# Fitting a nanobody to an arginine-rich site on an LprI domain

A surface that mixes arginines with aromatic and aliphatic side chains poses a double problem: a binder must accommodate positive charge while covering nonpolar patches. The target here, a lysozyme inhibitor LprI N-terminal domain-containing protein from Methylobacteriaceae, presents such a site, mostly on helices.

Target sequence: MQTNRLAETEAVLARTDQAWRSEMTRLYGPDGVLRFGYSQEGRGADGTPVRRAYEARRHAVALWRHERRVEA

Starting nanobody: EVQLVESGGGLVQPGGSLRLSCAASGFFFDDYDTSWVRQAPGKGLEWIGRISDDGSTSYNPSLKSLVTISRDNSKNTLYLQMNSLRAEDTATYYCATPGFGSGVNVLEYWGQGTTVTVSS

Predicted starting complex, target first:
């Protein structure tokens, strides 16, 4: 039974994605995700708020993907 | 917006080597499993291999000795190293990733492909 777990992972993913986008916008302006989001800047340097947001989001994606998986 | 752009294709002599690149935007490669797939002229799709979110790789057994998949997360770029190329390796090479919410094993996002021609 994974329906409750899936909804929980979707909520965490949405929250962590928004937090990461907010951090990118705060540092680089409204275009931050568009211009830099999926390169080194969006992954952040060790010990930075961007890195922490990126890592939280990445973990949330992994958990969400696990609950969505239909093949072994 | 999700985009995948392959590059590095071209004409290469038999026995040669070539490294293809796939640059992504709109998502992180290390969030998903990502595959290389090829299609020779007039043939069906042939799966080459996959790199998982943790960096582990899996290959088509028929191609395993000839190819290496790697990834550079800082550039959000996937690579396919090919060695000892032969005429039968002539194909269009694609990178592709599963859909973000699909319940099936379907490669949903594809690049436009880069063409490799092995000929003297």

All structures and binding effects are computed, and none is measured. Numbering runs sequentially along each chain, without an antibody scheme. Each variant carries substitutions in the working design, meaning the best nanobody so far, and replaces it only by scoring above it.

## Proline 98 to glutamate, glutamate 108 to arginine

Problem: What does rearranging CDR3's charges do?

Solution: Predicted binding is about unchanged, so neither substitution is kept. Unlike proline, Glu98 forms salt bridges with target Arg65 and Arg68, while position 108 makes no lasting contact either way. The contacts do not explain the lack of gain.

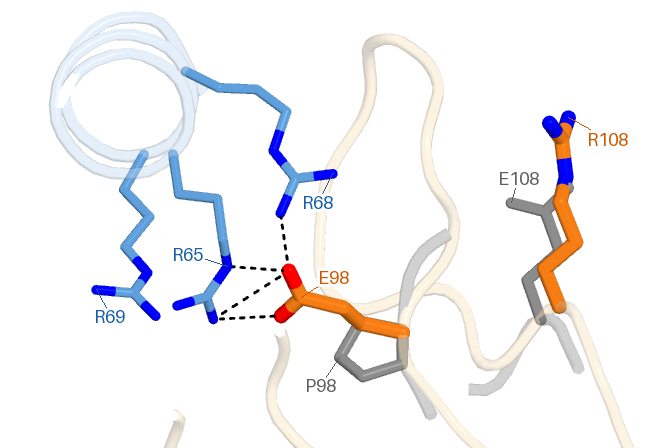
Proline 98 to glutamate and glutamate 108 to arginine, with old side chains gray, new ones orange, and target Arg65, Arg68 and Arg69 blue. The close-ups each come from a single predicted structure, whose polar contacts are dashed; the discussion ignores those that don't recur across predictions.

## Phenylalanine 29 to tyrosine, aspartate 31 to serine

Problem: How do two hydroxyls fare in CDR1?

Solution: The variant is predicted to bind worse and cannot be placed reliably. Phe29 only grazes target Arg43, whereas Asp31 pairs with target Arg57, rests against Val61 and makes a backbone hydrogen bond to Arg65. Losing its charge is a plausible cause, though not an isolated one.

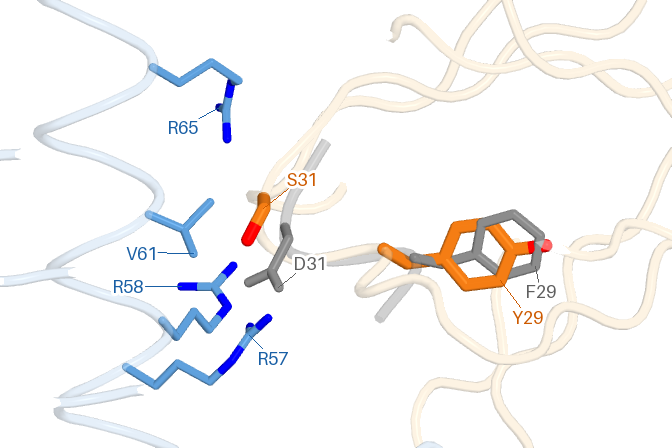
Aspartate 31 to serine and phenylalanine 29 to tyrosine, overlaid on the earlier pose with target Arg57, Arg58, Val61 and Arg65.

## Glycine 26 to serine, phenylalanine 29 to tyrosine

Problem: What if Tyr29 accompanies a different CDR1 serine?

Solution: This scores below the working design, with an uncertain binding mode. Gly26 and Phe29 merely brush target Tyr38 and Arg43, respectively, so contacts explain little. Suspicion falls on Tyr29, shared with the previous variant.

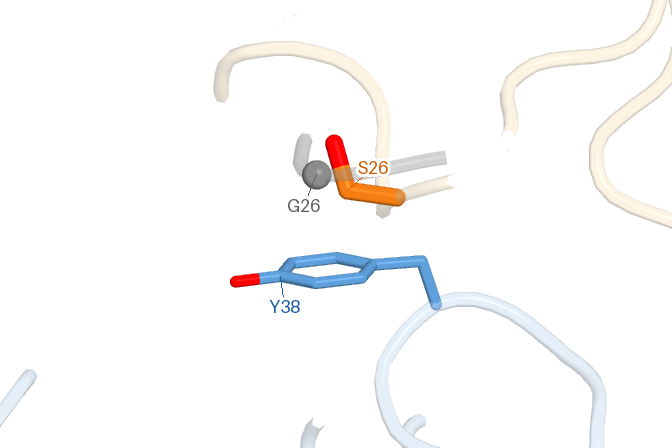
Glycine 26 to serine, overlaid on the earlier pose beside target Tyr38.

## Phenylalanine 27 to leucine, tyrosine 32 to phenylalanine, proline 98 to glutamate

Problem: How does Glu98 fare alongside smaller CDR1 side chains?

Solution: The combination is predicted to improve binding and becomes the working design. Glu98 gains a salt bridge to target Arg65. Phe32 still lies against that arginine but loses tyrosine's contact with target Val61, and position 27 still skims target Tyr38. Charge pairing may help, but the credit cannot be divided.

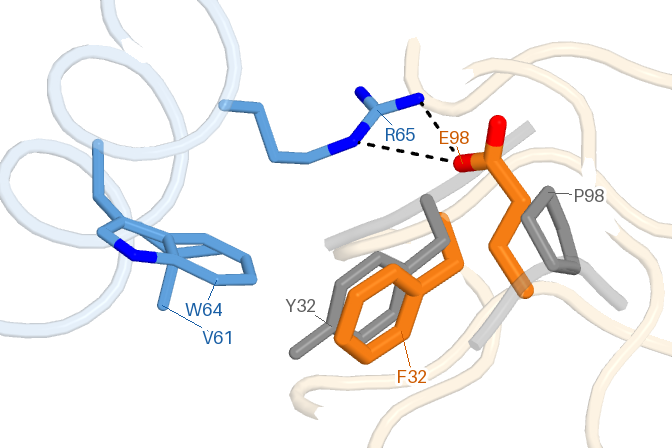
Tyrosine 32 to phenylalanine and proline 98 to glutamate, with target Val61, Trp64 and Arg65.

## Aspartate 53 to glycine, phenylalanine 100 to valine, glycine 103 to lysine

Problem: What follows from changing CDR2 and CDR3 together?

Solution: The variant is predicted to bind worse. Asp53's salt bridge to target Arg65 disappears, as does Glu98's. Phe100 covers target Leu13, Val61 and Trp64, whereas valine hardly reaches Trp64. Lys103 brings positive charge near target Arg68. Both poorer packing and poorer charge matching probably contribute.

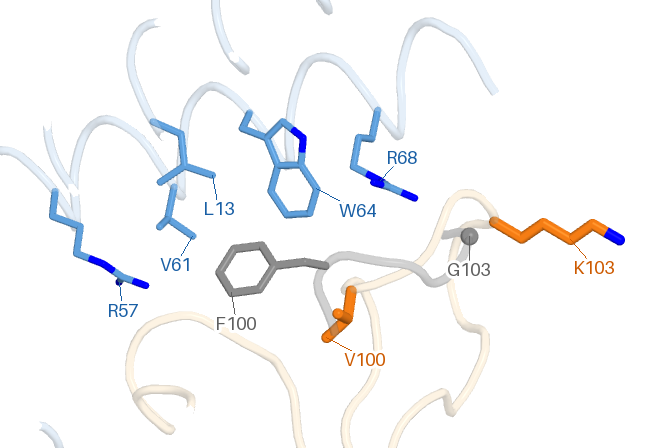
Phenylalanine 100 to valine and glycine 103 to lysine, with target Leu13, Val61, Trp64 and Arg68.

## Leucine 27 to lysine, aspartate 31 to glycine, phenylalanine 100 to leucine

Problem: How does a less acidic CDR1 combine with leucine in CDR3?

Solution: It scores far below the working design and has no dependable placement. Asp31's salt bridge to target Arg57 and Phe100's aromatic cover of the nonpolar patch are removed together. Lys27, at the rim, may also be repelled by this basic site.

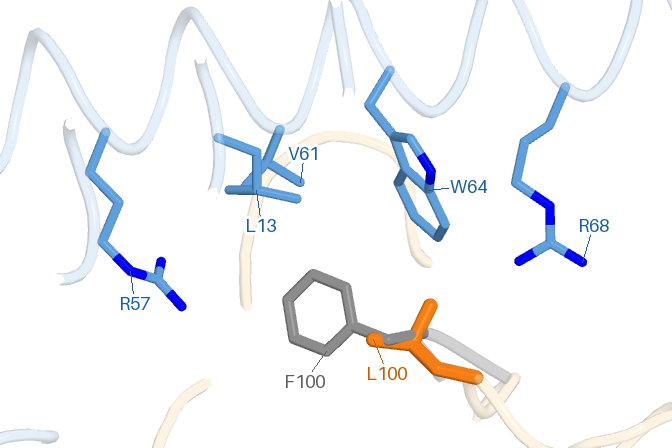
Phenylalanine 100 to leucine, overlaid on the earlier pose with target Leu13, Val61 and Trp64.

## Aspartate 33 to leucine, aspartate 53 to arginine, glycine 101 to methionine

Problem: What does one substitution in each CDR do?

Solution: These are predicted to impair binding severely, leaving the complex uncertain. Asp33 and Asp53 both pair with target Arg65; leucine cannot, and arginine would likely repel it. Methionine adds bulk where Gly101 grazes target Arg68.

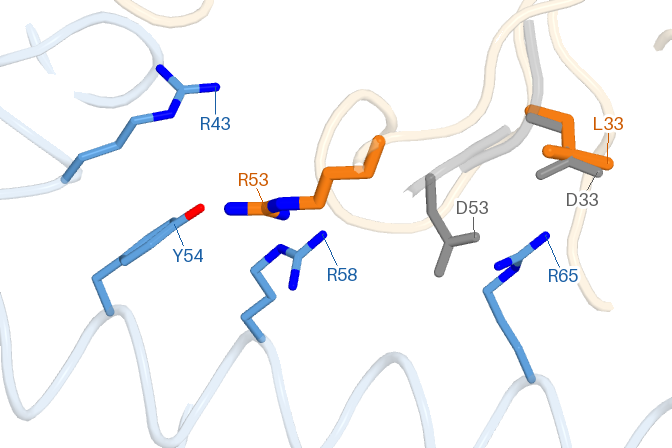
Aspartate 53 to arginine and aspartate 33 to leucine, overlaid on the earlier pose with target Arg58 and Arg65.

## Serine 52 to tyrosine, glutamate 108 to arginine

Problem: Do CDR2 and CDR3 positions outside the interface matter?

Solution: The variant scores above the working design, and both substitutions are kept. Neither position holds a steady target contact before or after, so the gain has no direct contact explanation.

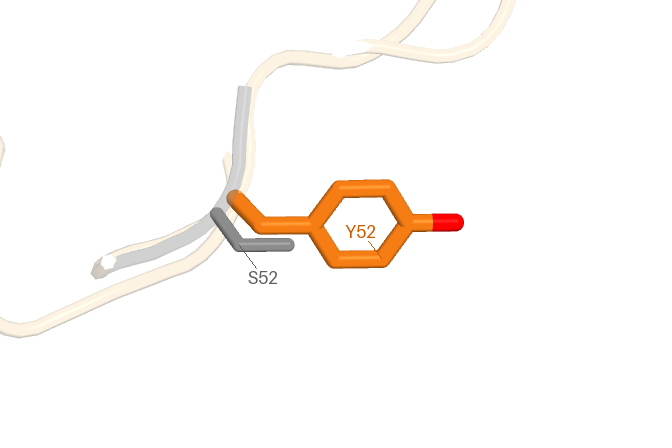
Serine 52 to tyrosine, with no target residue close enough to draw.

## Phenylalanine 29 to leucine, aspartate 54 to serine

Problem: What happens when peripheral CDR1 and CDR2 residues shrink?

Solution: The variant is predicted to bind better and is carried forward. Leu29 gives up a faint touch on target Arg43, and position 54 stays out of contact. Elsewhere, target Arg68 gains packing from Glu98 and backbone hydrogen bonds from Gly99 and Gly101, while binder Asn76 and Ser102 lose hydrogen bonds. The benefit may be indirect.

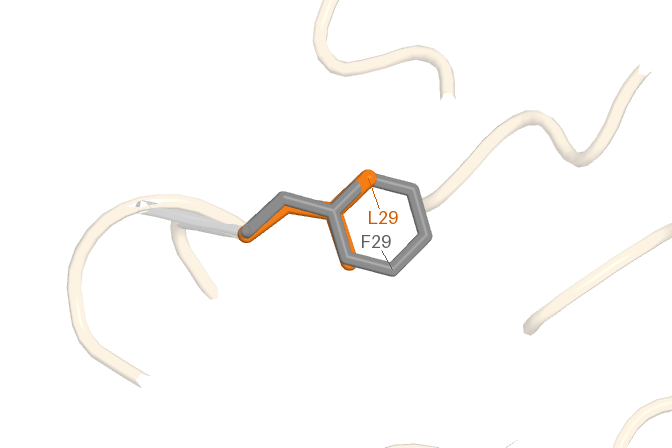
Phenylalanine 29 to leucine, with no target residue near enough to show.

## Aspartate 31 to lysine, aspartate 33 to tryptophan

Problem: How does CDR1 respond to a base and a large ring?

Solution: The variant is predicted to bind far worse, and its position is unresolved. Asp31 bridges target Arg57 and Arg58, and Asp33 pairs with target Arg65. Neither replacement can do so, and lysine probably turns attraction into repulsion.

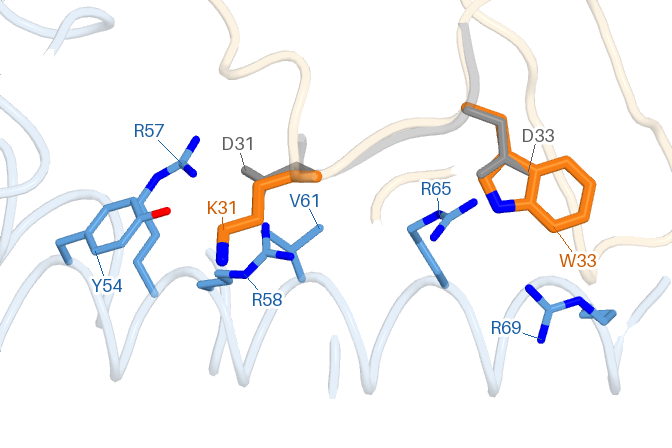
Aspartate 31 to lysine and aspartate 33 to tryptophan, overlaid on the earlier pose with target Arg57, Arg58 and Arg65.

## Phenylalanine 28 to tyrosine, phenylalanine 32 to tyrosine

Problem: What do hydroxyls on two CDR1 rings change?

Solution: This scores far below the working design, with no trustworthy fit. Phe28 nestles among target Trp20, Gly37, Tyr38, Gly42, Arg43, Tyr54 and Arg57, while Phe32 meets target Val61 and Arg65. Since the starting design accommodates Tyr32, a buried hydroxyl at 28 is the likelier cause.

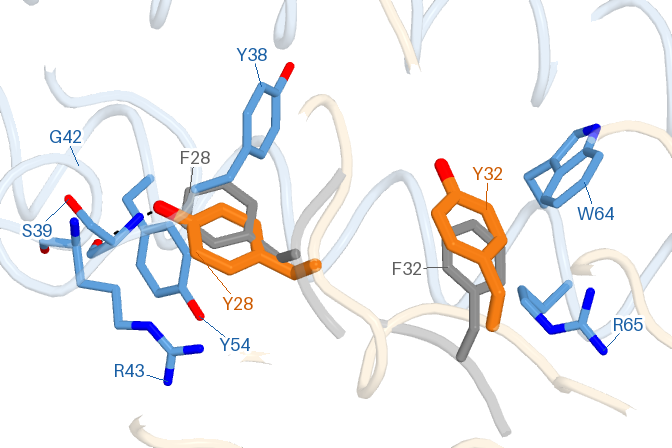
Phenylalanines 28 and 32 to tyrosine, with target Tyr38, Arg43, Tyr54, Trp64 and Arg65.

## Glycine 26 to aspartate, phenylalanine 100 to tyrosine

Problem: How does added polarity suit CDR1 and CDR3?

Solution: It is predicted to impair binding. Tyr100 keeps contact with target Trp64 and hydrogen-bonds to Arg57, but loses Leu13. Asp26, like glycine, only skims target Tyr38. The new bond may not repay the lost nonpolar packing.

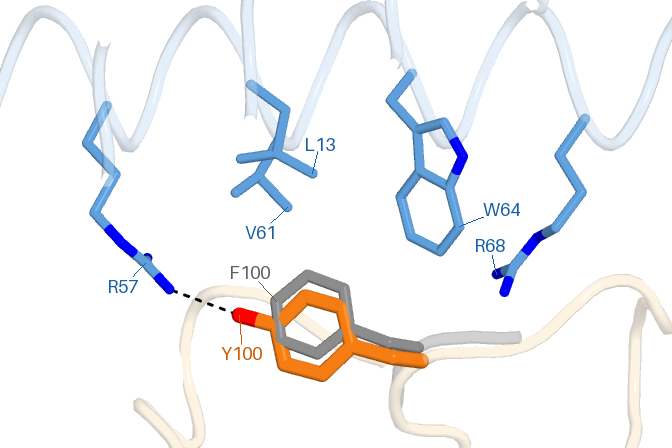
Phenylalanine 100 to tyrosine, with target Leu13, Arg57 and Trp64.

## Glycine 26 to valine, phenylalanine 28 to tryptophan

Problem: What does extra nonpolar bulk do in CDR1?

Solution: The variant is predicted to bind far worse and finds no convincing orientation. Tryptophan is probably too large for Phe28's pocket, although valine, replacing a glycine at the edge of target Tyr38, could also strain the loop.

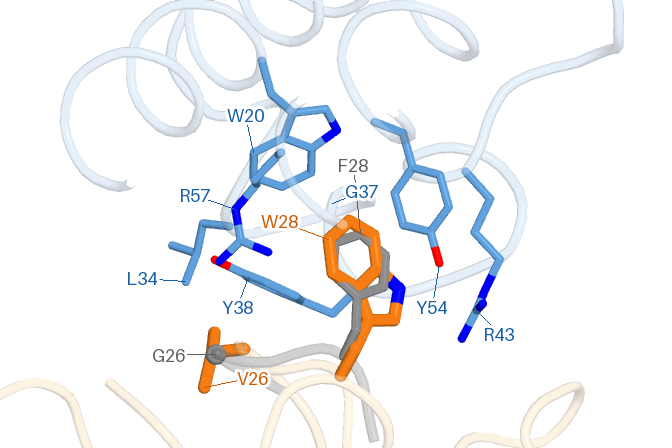
Phenylalanine 28 to tryptophan and glycine 26 to valine, with target Trp20, Tyr38, Arg43 and Tyr54.

## Serine 102 to proline, valine 106 to serine

Problem: How do a backbone ring and a polar replacement affect CDR3?

Solution: The variant scores above the working design and replaces it. Position 102 still brushes target Arg68, position 106 has no steady contact, and binder Val104 loses its packing against Arg68. Contacts do not explain the gain; proline may steady the loop.

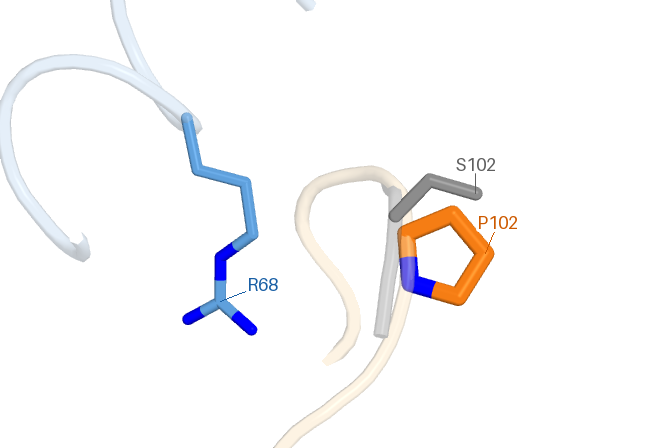
Serine 102 to proline, beside target Arg68.

## Leucine 27 to phenylalanine, proline 102 to serine

Problem: What if CDR1 and CDR3 each regain an original residue?

Solution: The pair is predicted to impair binding. Position 27 still grazes target Tyr38, and Ser102 loses proline's faint touch on target Arg68. Binder Phe32, Glu98 and Phe100 lose packing against target Val61, Arg68 and Leu13, respectively. That may outweigh new polar contacts, including Asp33's salt bridge to target Arg69.

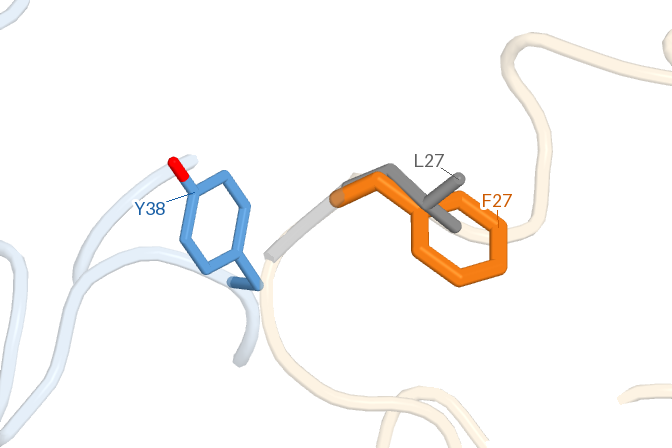
Leucine 27 to phenylalanine, beside target Tyr38.

## Leucine 27 to tyrosine, aspartate 31 to glutamate, proline 102 to isoleucine

Problem: What if CDR1 and CDR3 side chains grow without changing charge?

Solution: The result scores far below the working design. Glu31 retains the salt bridge to target Arg57 but not Arg58, and Tyr27 stays marginal. Ile102 reaches target Trp64, while other CDR3 contacts with target Arg68 are lost. Acid length and loop shape may both matter.

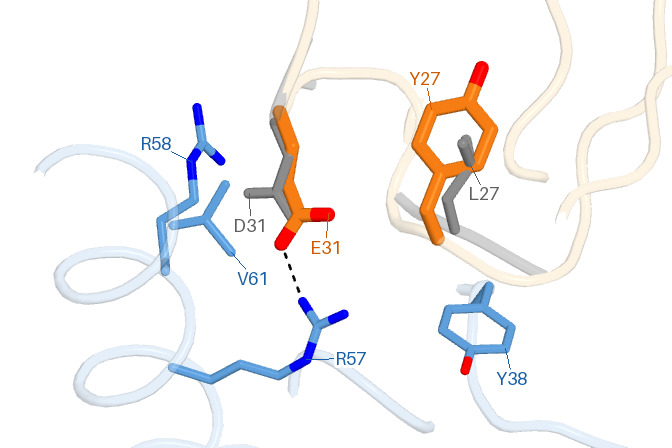
Aspartate 31 to glutamate and leucine 27 to tyrosine, with target Tyr38, Arg57, Arg58 and Val61.

## Phenylalanine 100 to leucine, arginine 108 to tyrosine

Problem: What comes of moving an aromatic ring within CDR3?

Solution: The variant is predicted to bind worse. Leu100 meets target Trp64 but no longer Leu13 or Val61. Tyr108 removes a positive charge near target Arg68 without making steady contact. Any relief from repulsion seems too small to offset the lost packing.

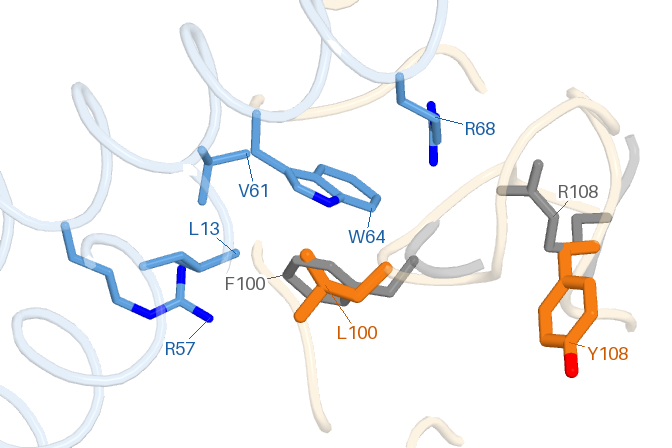
Phenylalanine 100 to leucine and arginine 108 to tyrosine, with target Leu13, Val61, Trp64 and Arg68.

## The resulting design and what the target wants

The overall best is the variant that introduces Pro102 and Ser106, also carrying Leu27, Leu29, Phe32, Tyr52, Ser54, Glu98 and Arg108. It is predicted to bind far better than the start, with a confidently modelled interface.

Final nanobody: EVQLVESGGGLVQPGGSLRLSCAASGLFLDDFDTSWVRQAPGKGLEWIGRIYDSGSTSYNPSLKSLVTISRDNSKNTLYLQMNSLRAEDTATYYCATEGFGPGVNSLRYWGQGTTVTVSS

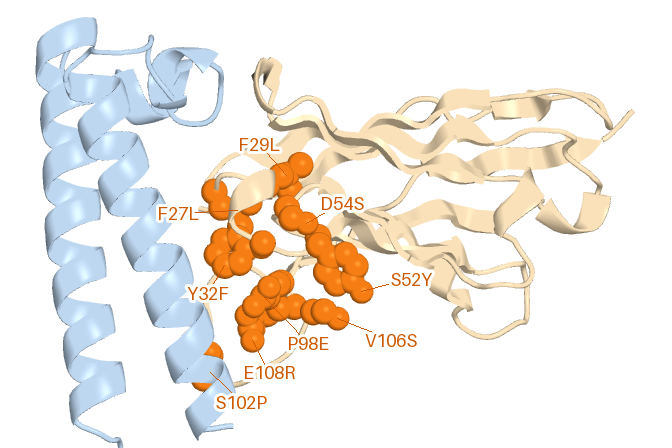
The final complex, with the target pale blue, the binder pale orange and side chains that differ from the start as orange spheres.

The predictions favor nonpolar anchors surrounded by acids. Binder Phe28 fills the pocket around target Trp20, Tyr38 and Tyr54, while Phe100 covers target Leu13, Val61 and Trp64, with Phe32 alongside. Binder Asp30 and Asp31 between them engage target Arg43, Arg57 and Arg58, and Asp33, Asp53 and Glu98 converge on target Arg65. CDR3 glycines 99, 101 and 103 offer backbone hydrogen bonds to target Arg68, and framework Asn73, Ser74 and Asn76 hold the target's Tyr38 to Arg43 stretch.

Although no substitution is tested alone, the predictions argue against enlarging the ring at 28, shrinking or hydroxylating the one at 100, lengthening Asp31, or replacing the contacting acids with neutral or basic residues.